A glutamate projects from a helix of Helicobacter acylphosphatase, our target, and meets the backbone of a nanobody's CDR2 loop. None of these binders has been made or tested, so structures and binding effects alike are computed.

Target: MIKTLKIKVTGKVQGVGYRKFSKAKADALKITGWSKNLSDGSVEIYAQGDGVHLENFLSLLKTGPIKAQVEDVKFETIADQNFSHFEILE

Starting nanobody: QVQLQESGGGLVQAGGSLRLSCTTSGFTRFMSFPSWFRQAPGEEREFVGRIGIFLDSTRYADSVKGRFTISRDNAKNTFYLQMNSLKTEDTAVYYCAAYDIISRRYYWGQGTQVTVSS

Folding the sequences together gives this model.
Amino acid sequence: MIKTLKIKVTGKVQGVGYRKFSKAKADALKITGWSKNLSDGSVEIYAQGDGVHLENFLSLLKTGPIKAQVEDVKFETIADQNFSHFEILE
Amino acid sequence: QVQLQESGGGLVQAGGSLRLSCTTSGFTRFMSFPSWFRQAPGEEREFVGRIGIFLDSTRYADSVKGRFTISRDNAKNTFYLQMNSLKTEDTAVYYCAAYDIISRRYYWGQGTQVTVSS
Repeated sequence: MIKTLKIKVTGKVQGVGYRKFSKAKADALKITGWSKNLSDGSVEIYAQGDGVHLENFLSLLKTGPIKAQVEDVKFETIADQNFSHFEILE
Repeated sequence: QVQLQESGGGLVQAGGSLRLSCTTSGFTRFMSFPSWFRQAPGEEREFVGRIGIFLDSTRYADSVKGRFTISRDNAKNTFYLQMNSLKTEDTAVYYCAAYDIISRRYYWGQGTQVTVSS
């Protein structure tokens, strides 16, 4: 079942390679969407893919890259969107 | 450390129902997909079903689909296998497991015997 998630990651998650980490994991899991640094210090991610792959993706996002300190990962299911690949925004 | 412990196994007549529980502790954020497997005497361990910890995504083996249901209670660190319309071929040791997405391996419980008599 294909689902689309809007995700917000908080903690020490900018300037630590988080968006590159998210793209590498998304590509490996056939997840499309994007990741973006927000002005409040969080990382926003839109992720579309198979529900099983999204479960794995969320688990990986809670870990983050070595330099990150992930405090929370919040998500909600949203309406499907048209993504062709996973990209890093700005 | 990661620990999983099954309970609720026993003897039940064909057509009956049984509910297994798996209590977990020590899970890290690398662990996902609470799962049930089973192994009958002289056979290889087979997948029964799994549930996701975030999105309630479920998957079942064809042999149990429609008869077995996996659910979870995150507050109690417990997941369940509700087995309905049991058949003698469901007789096996049932194992709960969790998948570690980093090491790509399962951690296993000790197993609980389910015996379905005709």

Numbering runs sequentially along each chain, without an antibody scheme, which makes that glutamate target Glu55. Each mutant is built on the baseline, the best design so far.

## Arg29Leu/Asp56Phe

Binder Arg29, in CDR1, hydrogen-bonds to the backbone of target Lys62, while Asp56, in CDR2, only grazes target Glu55. The mutant is predicted to perform worse than the baseline. It has no reliable pose, so we cannot tell whether losing the arginine or adding the ring is responsible.

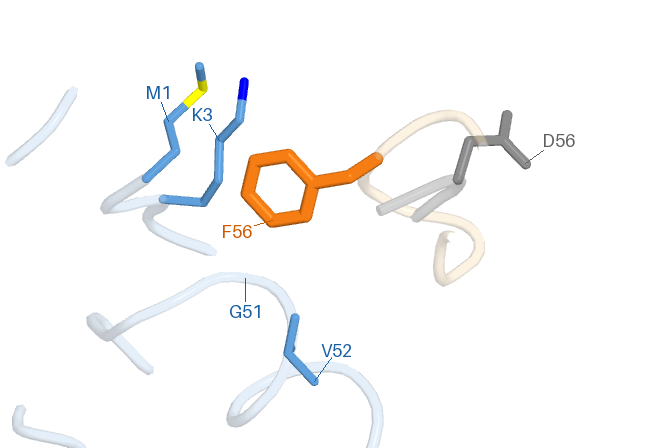
Asp56Phe near target Lys3, Gly51 and Val52, with the old side chain gray, the new one orange and target residues blue. Each close-up shows one of several predicted models, with close polar atoms joined by dashes; the text counts only contacts that most of the models share.

## Phe54His/Leu55Ser

In CDR2, Phe54 lies against target Glu55, Leu58, Ser59, Lys62 and Phe75, and binder Leu55 against target Leu5, Glu55 and Phe75. Predicted binding is down. The placement is uncertain, but this more polar pair probably covers the hydrophobic patch less well.

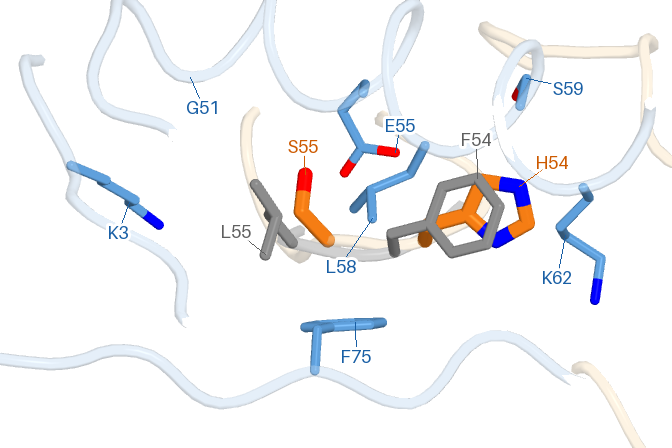
Phe54His/Leu55Ser overlaid on the baseline pose, near target Glu55, Leu58 and Phe75.

## Ile53Arg

Binder Ile53 hydrogen-bonds to target Glu55 through its backbone. This mutant is expected to bind more weakly than the baseline. No dependable pose emerges. Arginine could make the same backbone bond, so the branched isoleucine may matter for shaping the loop.

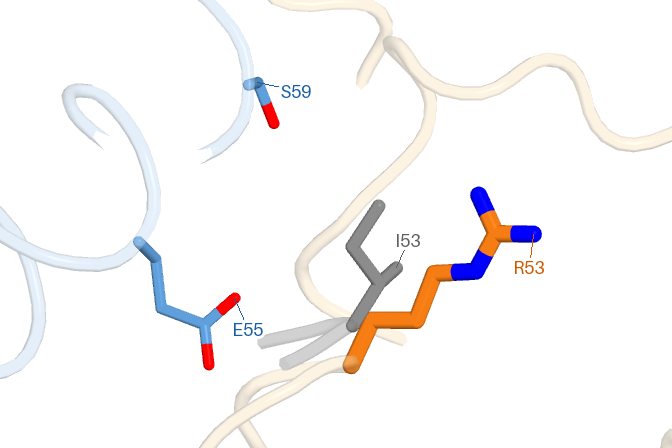
Ile53Arg beside target Glu55 and Ser59.

## Phe33Asp/Leu55Trp

Phe33, in CDR1, rests on target Val52 and Glu55, and binder Leu55 reaches target Leu5 and Phe75. The pair is predicted to lower affinity. Its geometry is unresolved, though aspartate could repel the glutamate and tryptophan could overfill the leucine's space.

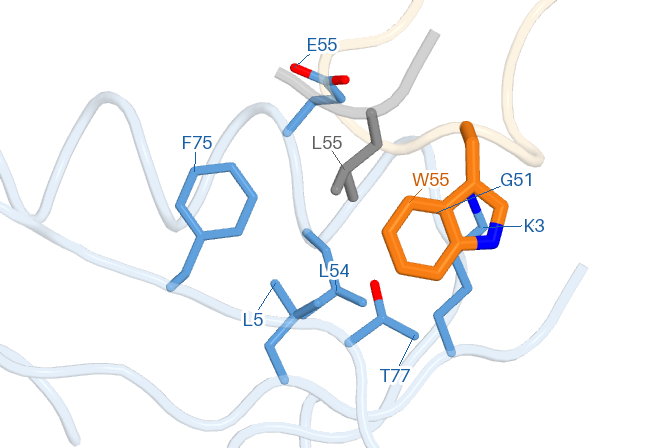
Leu55Trp overlaid on the baseline pose, near target Leu5, Glu55 and Phe75.

## Phe33Ser/Leu55Gly

The same binder positions, which cover target Val52 and Phe75, now take small residues. The result is a looser binder than the baseline in the model. It finds no convincing pose, plausibly because so much nonpolar surface is gone.

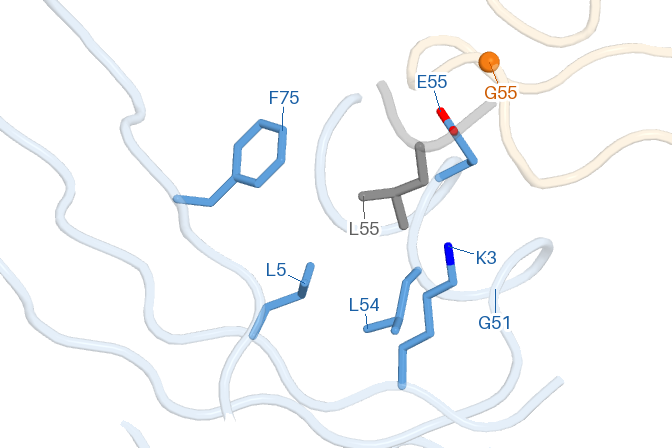
Leu55Gly overlaid on the baseline pose, near target Leu5, Leu54 and Phe75.

## Ser57Gly/Ile101Gln

Ser57, in CDR2, brushes target Gly51, Val52 and Glu55, while Ile101, in CDR3, sits against target Asn56 and Leu60. Computed performance is on par with the baseline, which remains the starting design. Neither side chain seems essential here, although the pose is too uncertain to say why.

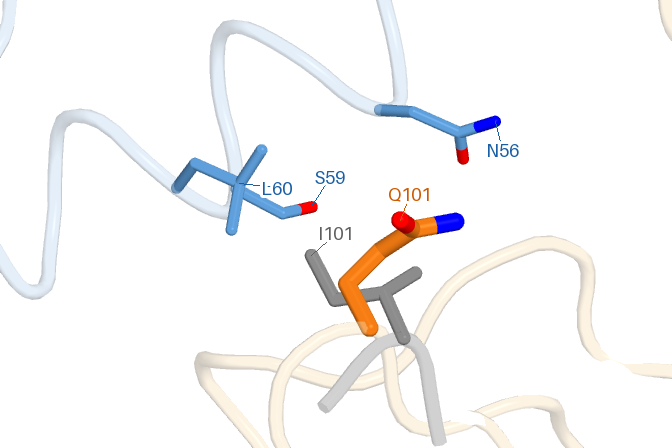
Ile101Gln beside target Asn56, Ser59 and Leu60.

## Phe30Gly/Met31Ile

In CDR1, Phe30 leans on target Thr63, and binder Met31 just reaches target Ser59. Predicted binding is up, and both substitutions carry forward.

Binder Gly30 keeps only a faint touch on target Ser59 and Thr63, and binder Phe54 loses contact with target Lys62, but the new isoleucine's backbone hydrogen-bonds to target Ser59. The loop may settle better against the helix, through either substitution or both.

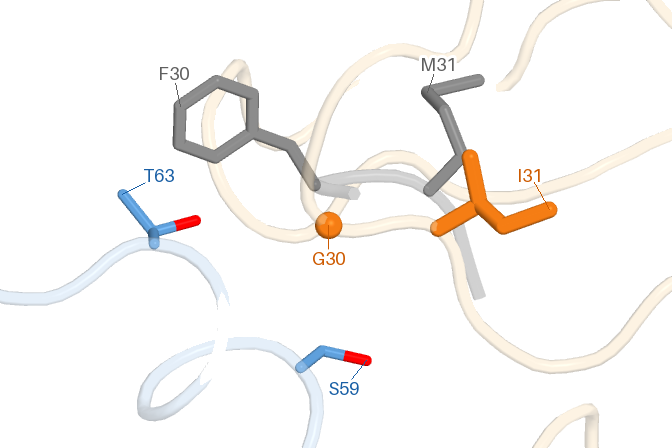
Phe30Gly/Met31Ile beside target Ser59 and Thr63.

## Phe33Leu/Phe54Asp

Binder Phe33 covers target Val52 and Glu55, and binder Phe54 covers target Glu55, Leu58, Ser59 and Phe75. This mutant is expected to bind far more weakly than the baseline. It cannot be placed reliably. Removing both rings may cost too much packing, but their contributions are not separated.

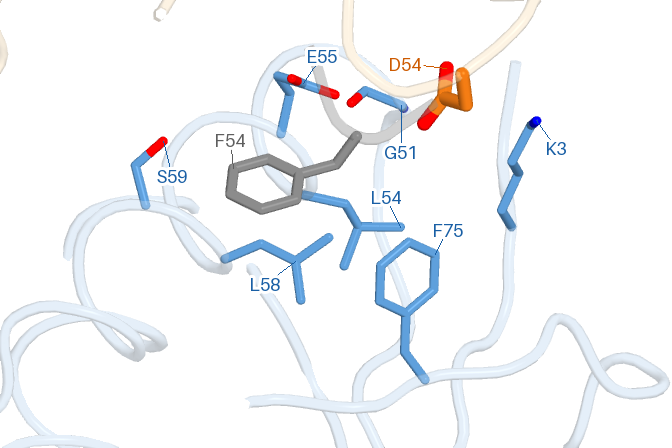
Phe54Asp overlaid on the baseline pose, near target Glu55, Leu58 and Phe75.

## Asp56Gly

Binder Asp56 has no lasting target contact in the current baseline. The substitution is predicted to enhance affinity greatly, and the mutant becomes the baseline.

The backbone of binder Gly56 now hydrogen-bonds to target Glu55. Glycine permits backbone angles that other residues resist, probably letting the loop turn an amide toward the carboxylate. Removing a nearby negative charge may help too.

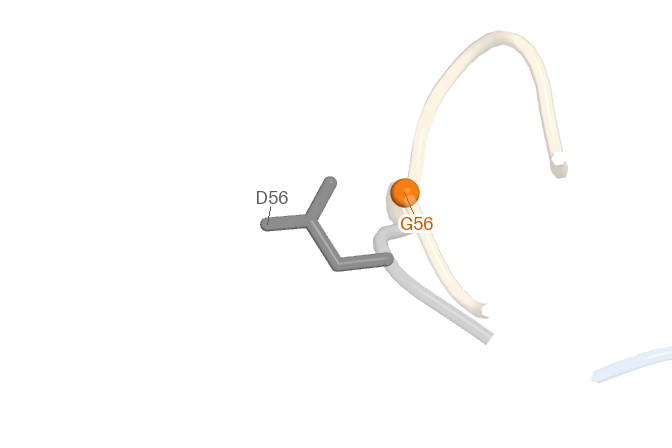
Asp56Gly, with no target residue close enough to be drawn.

## Phe54Asp/Ser57Thr

Binder Phe54 now contacts target Glu55, Leu58, Ser59, Lys62 and Phe75, while binder Ser57 holds nothing steadily. The result is a far tighter binder in the model, and both substitutions join the baseline.

Binder Asp54 forms a salt bridge with target Lys62, still touches target Leu58 and Phe75, and keeps the backbone bond to Glu55. Binder Thr57 nestles against target Gly51, Val52 and Glu55, bonding to the glutamate through both backbone and hydroxyl. Binder Arg29 also gains hydrogen bonds to target Ser59 and Lys62. Together these apparently outweigh putting a like charge near the glutamate. The same aspartate fared badly alongside Phe33Leu, before Asp56Gly, so a paired result is no verdict on either member.

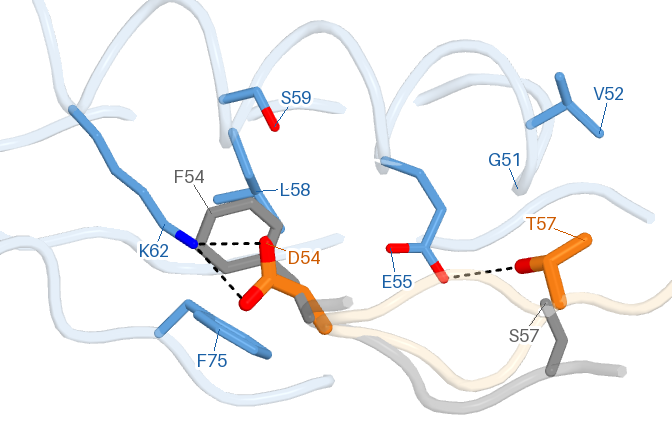
Phe54Asp/Ser57Thr among target Gly51, Val52, Glu55 and Lys62.

## Ile31Val/Ser32Asp

Binder Ile31 now only skims target Ser59, whereas binder Ser32 hydrogen-bonds to target Asn56, Ser59 and the backbone of Glu55. The mutant is predicted to perform far worse than the baseline. There is no trustworthy pose. I suspect the carboxylate disrupts the serine's snug network, though the valine may contribute.

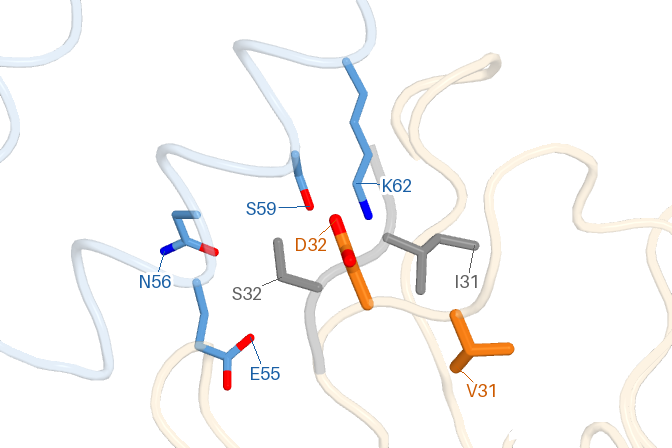
Ile31Val/Ser32Asp overlaid on the baseline pose, near target Glu55, Asn56 and Ser59.

## Asp54Gly/Leu55Asp

Binder Asp54 pairs with target Lys62, and binder Leu55 sits among target Leu5, Leu54, Glu55, Leu58 and Phe75. Predicted binding is sharply down. The pose is undetermined, but glycine cannot make the salt bridge, and a charge in the leucine's hydrophobic seat is probably costly.

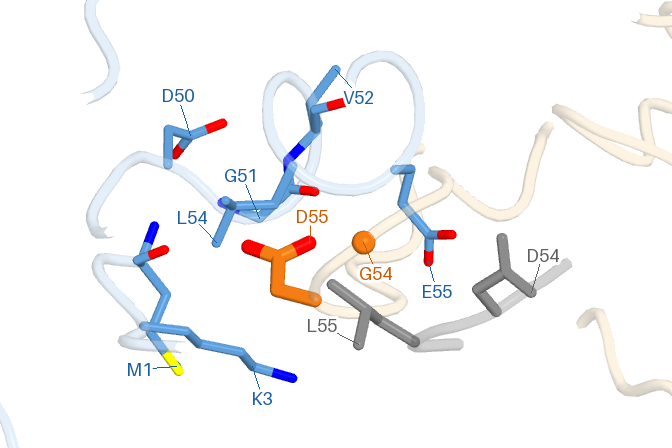
Asp54Gly/Leu55Asp overlaid on the baseline pose, near target Lys3, Leu54 and Glu55.

## Phe33Tyr/Asp54Phe

Binder Phe33 lies on target Val52 and Glu55, and binder Asp54 bridges to target Lys62. This mutant is expected to bind far more weakly than the baseline.

The tyrosine hydrogen-bonds to the backbone of target Val52, and the phenylalanine lies across target Glu55, Leu58, Ser59 and Phe75. However, the salt bridge disappears, as do binder Arg29's bonds to target Ser59, Lys62 and Val70. The new contacts seemingly cannot repay those polar losses.

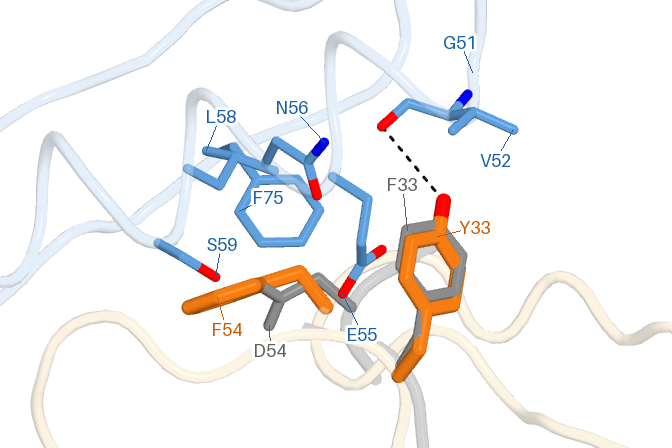
Phe33Tyr/Asp54Phe among target Val52, Glu55, Leu58 and Phe75.

## Asp54Gln

Binder Asp54, the partner of target Lys62, now changes alone. The substitution is predicted to lower affinity.

Glutamine keeps the backbone bond to target Glu55 and the contacts with Leu58 and Phe75, but makes no salt bridge. Binder Ile31 gains a bond to target Ser59 while binder Arg29 and Ser32 lose theirs, and binder Gly56 releases the glutamate. Aspartate's charge, and perhaps its shorter reach, appears to hold the loops in register.

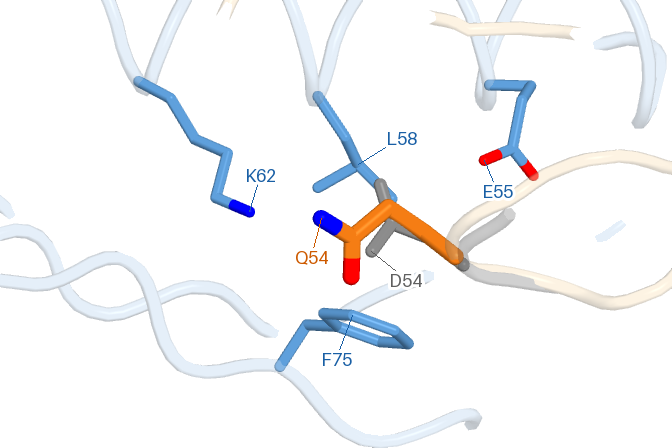
Asp54Gln among target Glu55, Leu58, Lys62 and Phe75.

## Ile31His/Leu55Asn

Binder Ile31 lightly touches target Ser59, and binder Leu55 occupies the patch around target Leu5 and Phe75. The result is a much looser binder than the baseline in the model. No firm pose emerges. Asparagine is near leucine in size, suggesting polarity is the trouble, but the histidine could share the blame.

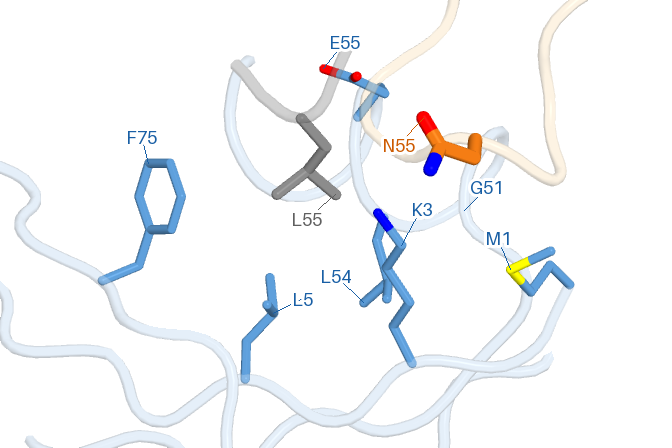
Leu55Asn overlaid on the baseline pose, near target Leu5, Leu54 and Phe75.

## Arg29Pro/Pro34Met

Binder Arg29 lies along target Lys62 and hydrogen-bonds to target Ser59 and the backbones of Lys62 and Val70. Pro34, also in CDR1, has no persistent target contact. The mutant is predicted to perform better than the baseline and replaces it.

Binder Pro29 rests on target Lys62, while binder Met34 makes no steady contact. Binder Ile31 regains its backbone bond to target Ser59, and binder Ser32 loses its bond there and its packing against target Glu55. These contacts do not explain the gain, though moving the proline may favor the loop's bound shape.

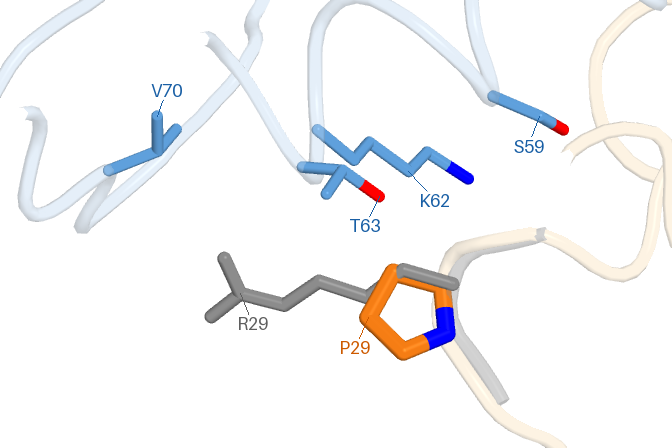
Arg29Pro near target Ser59, Lys62, Thr63 and Val70.

## Phe33Tyr/Gly56Pro

Binder Phe33 covers target Val52 and Glu55, and binder Gly56 offers its backbone amide to that glutamate. Predicted binding is steeply down. The pose is unreliable, but proline has no amide hydrogen and restricts the turn, making it a likely cause. The tyrosine's share is unknown.

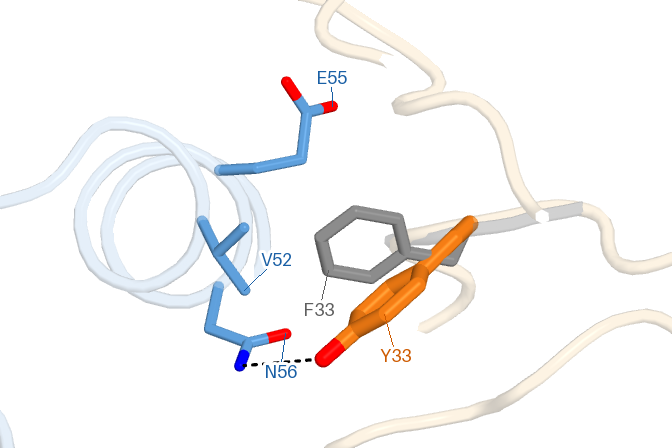
Phe33Tyr beside target Val52, Glu55 and Asn56.

## The design and the site

The best design is the Arg29Pro/Pro34Met mutant, which also carries Phe30Gly/Met31Ile, Asp56Gly and Phe54Asp/Ser57Thr. It is predicted to bind far better than the start, with a confidently modelled interface.

Final nanobody: QVQLQESGGGLVQAGGSLRLSCTTSGFTPGISFMSWFRQAPGEEREFVGRIGIDLGTTRYADSVKGRFTISRDNAKNTFYLQMNSLKTEDTAVYYCAAYDIISRRYYWGQGTQVTVSS

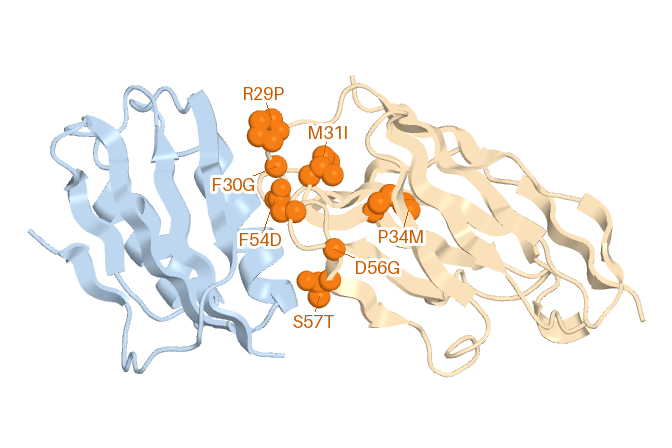
The final complex, target pale blue and binder pale orange, with side chains that differ from the start as orange spheres.

The predictions favor a CDR2 whose backbone, from positions 53 to 57, wraps target Glu55. Single substitutions support isoleucine over arginine at 53, aspartate over glutamine at 54, facing target Lys62, and above all glycine over aspartate at 56. Paired substitutions suggest, less directly, threonine at 57 to add a hydroxyl bond, and leucine at 55 for the hydrophobic patch of target Leu5, Leu54, Leu58 and Phe75.

In CDR1, the favored pattern is phenylalanine at 33 over target Val52, a small hydrogen-bonding serine at 32 beside target Asn56, and proline, glycine and isoleucine at 29 to 31 along the helix. CDR3 adds nonpolar contacts, with Ile101 on target Leu60 and binder Ile102 on target Thr63, though position 101 seems more tolerant.

Bearing in mind that most substitutions came in pairs, the predictions argue against polar, tiny or oversized residues at binder position 55, acids at 32 or 33, and anything at 56 that keeps its amide from the glutamate.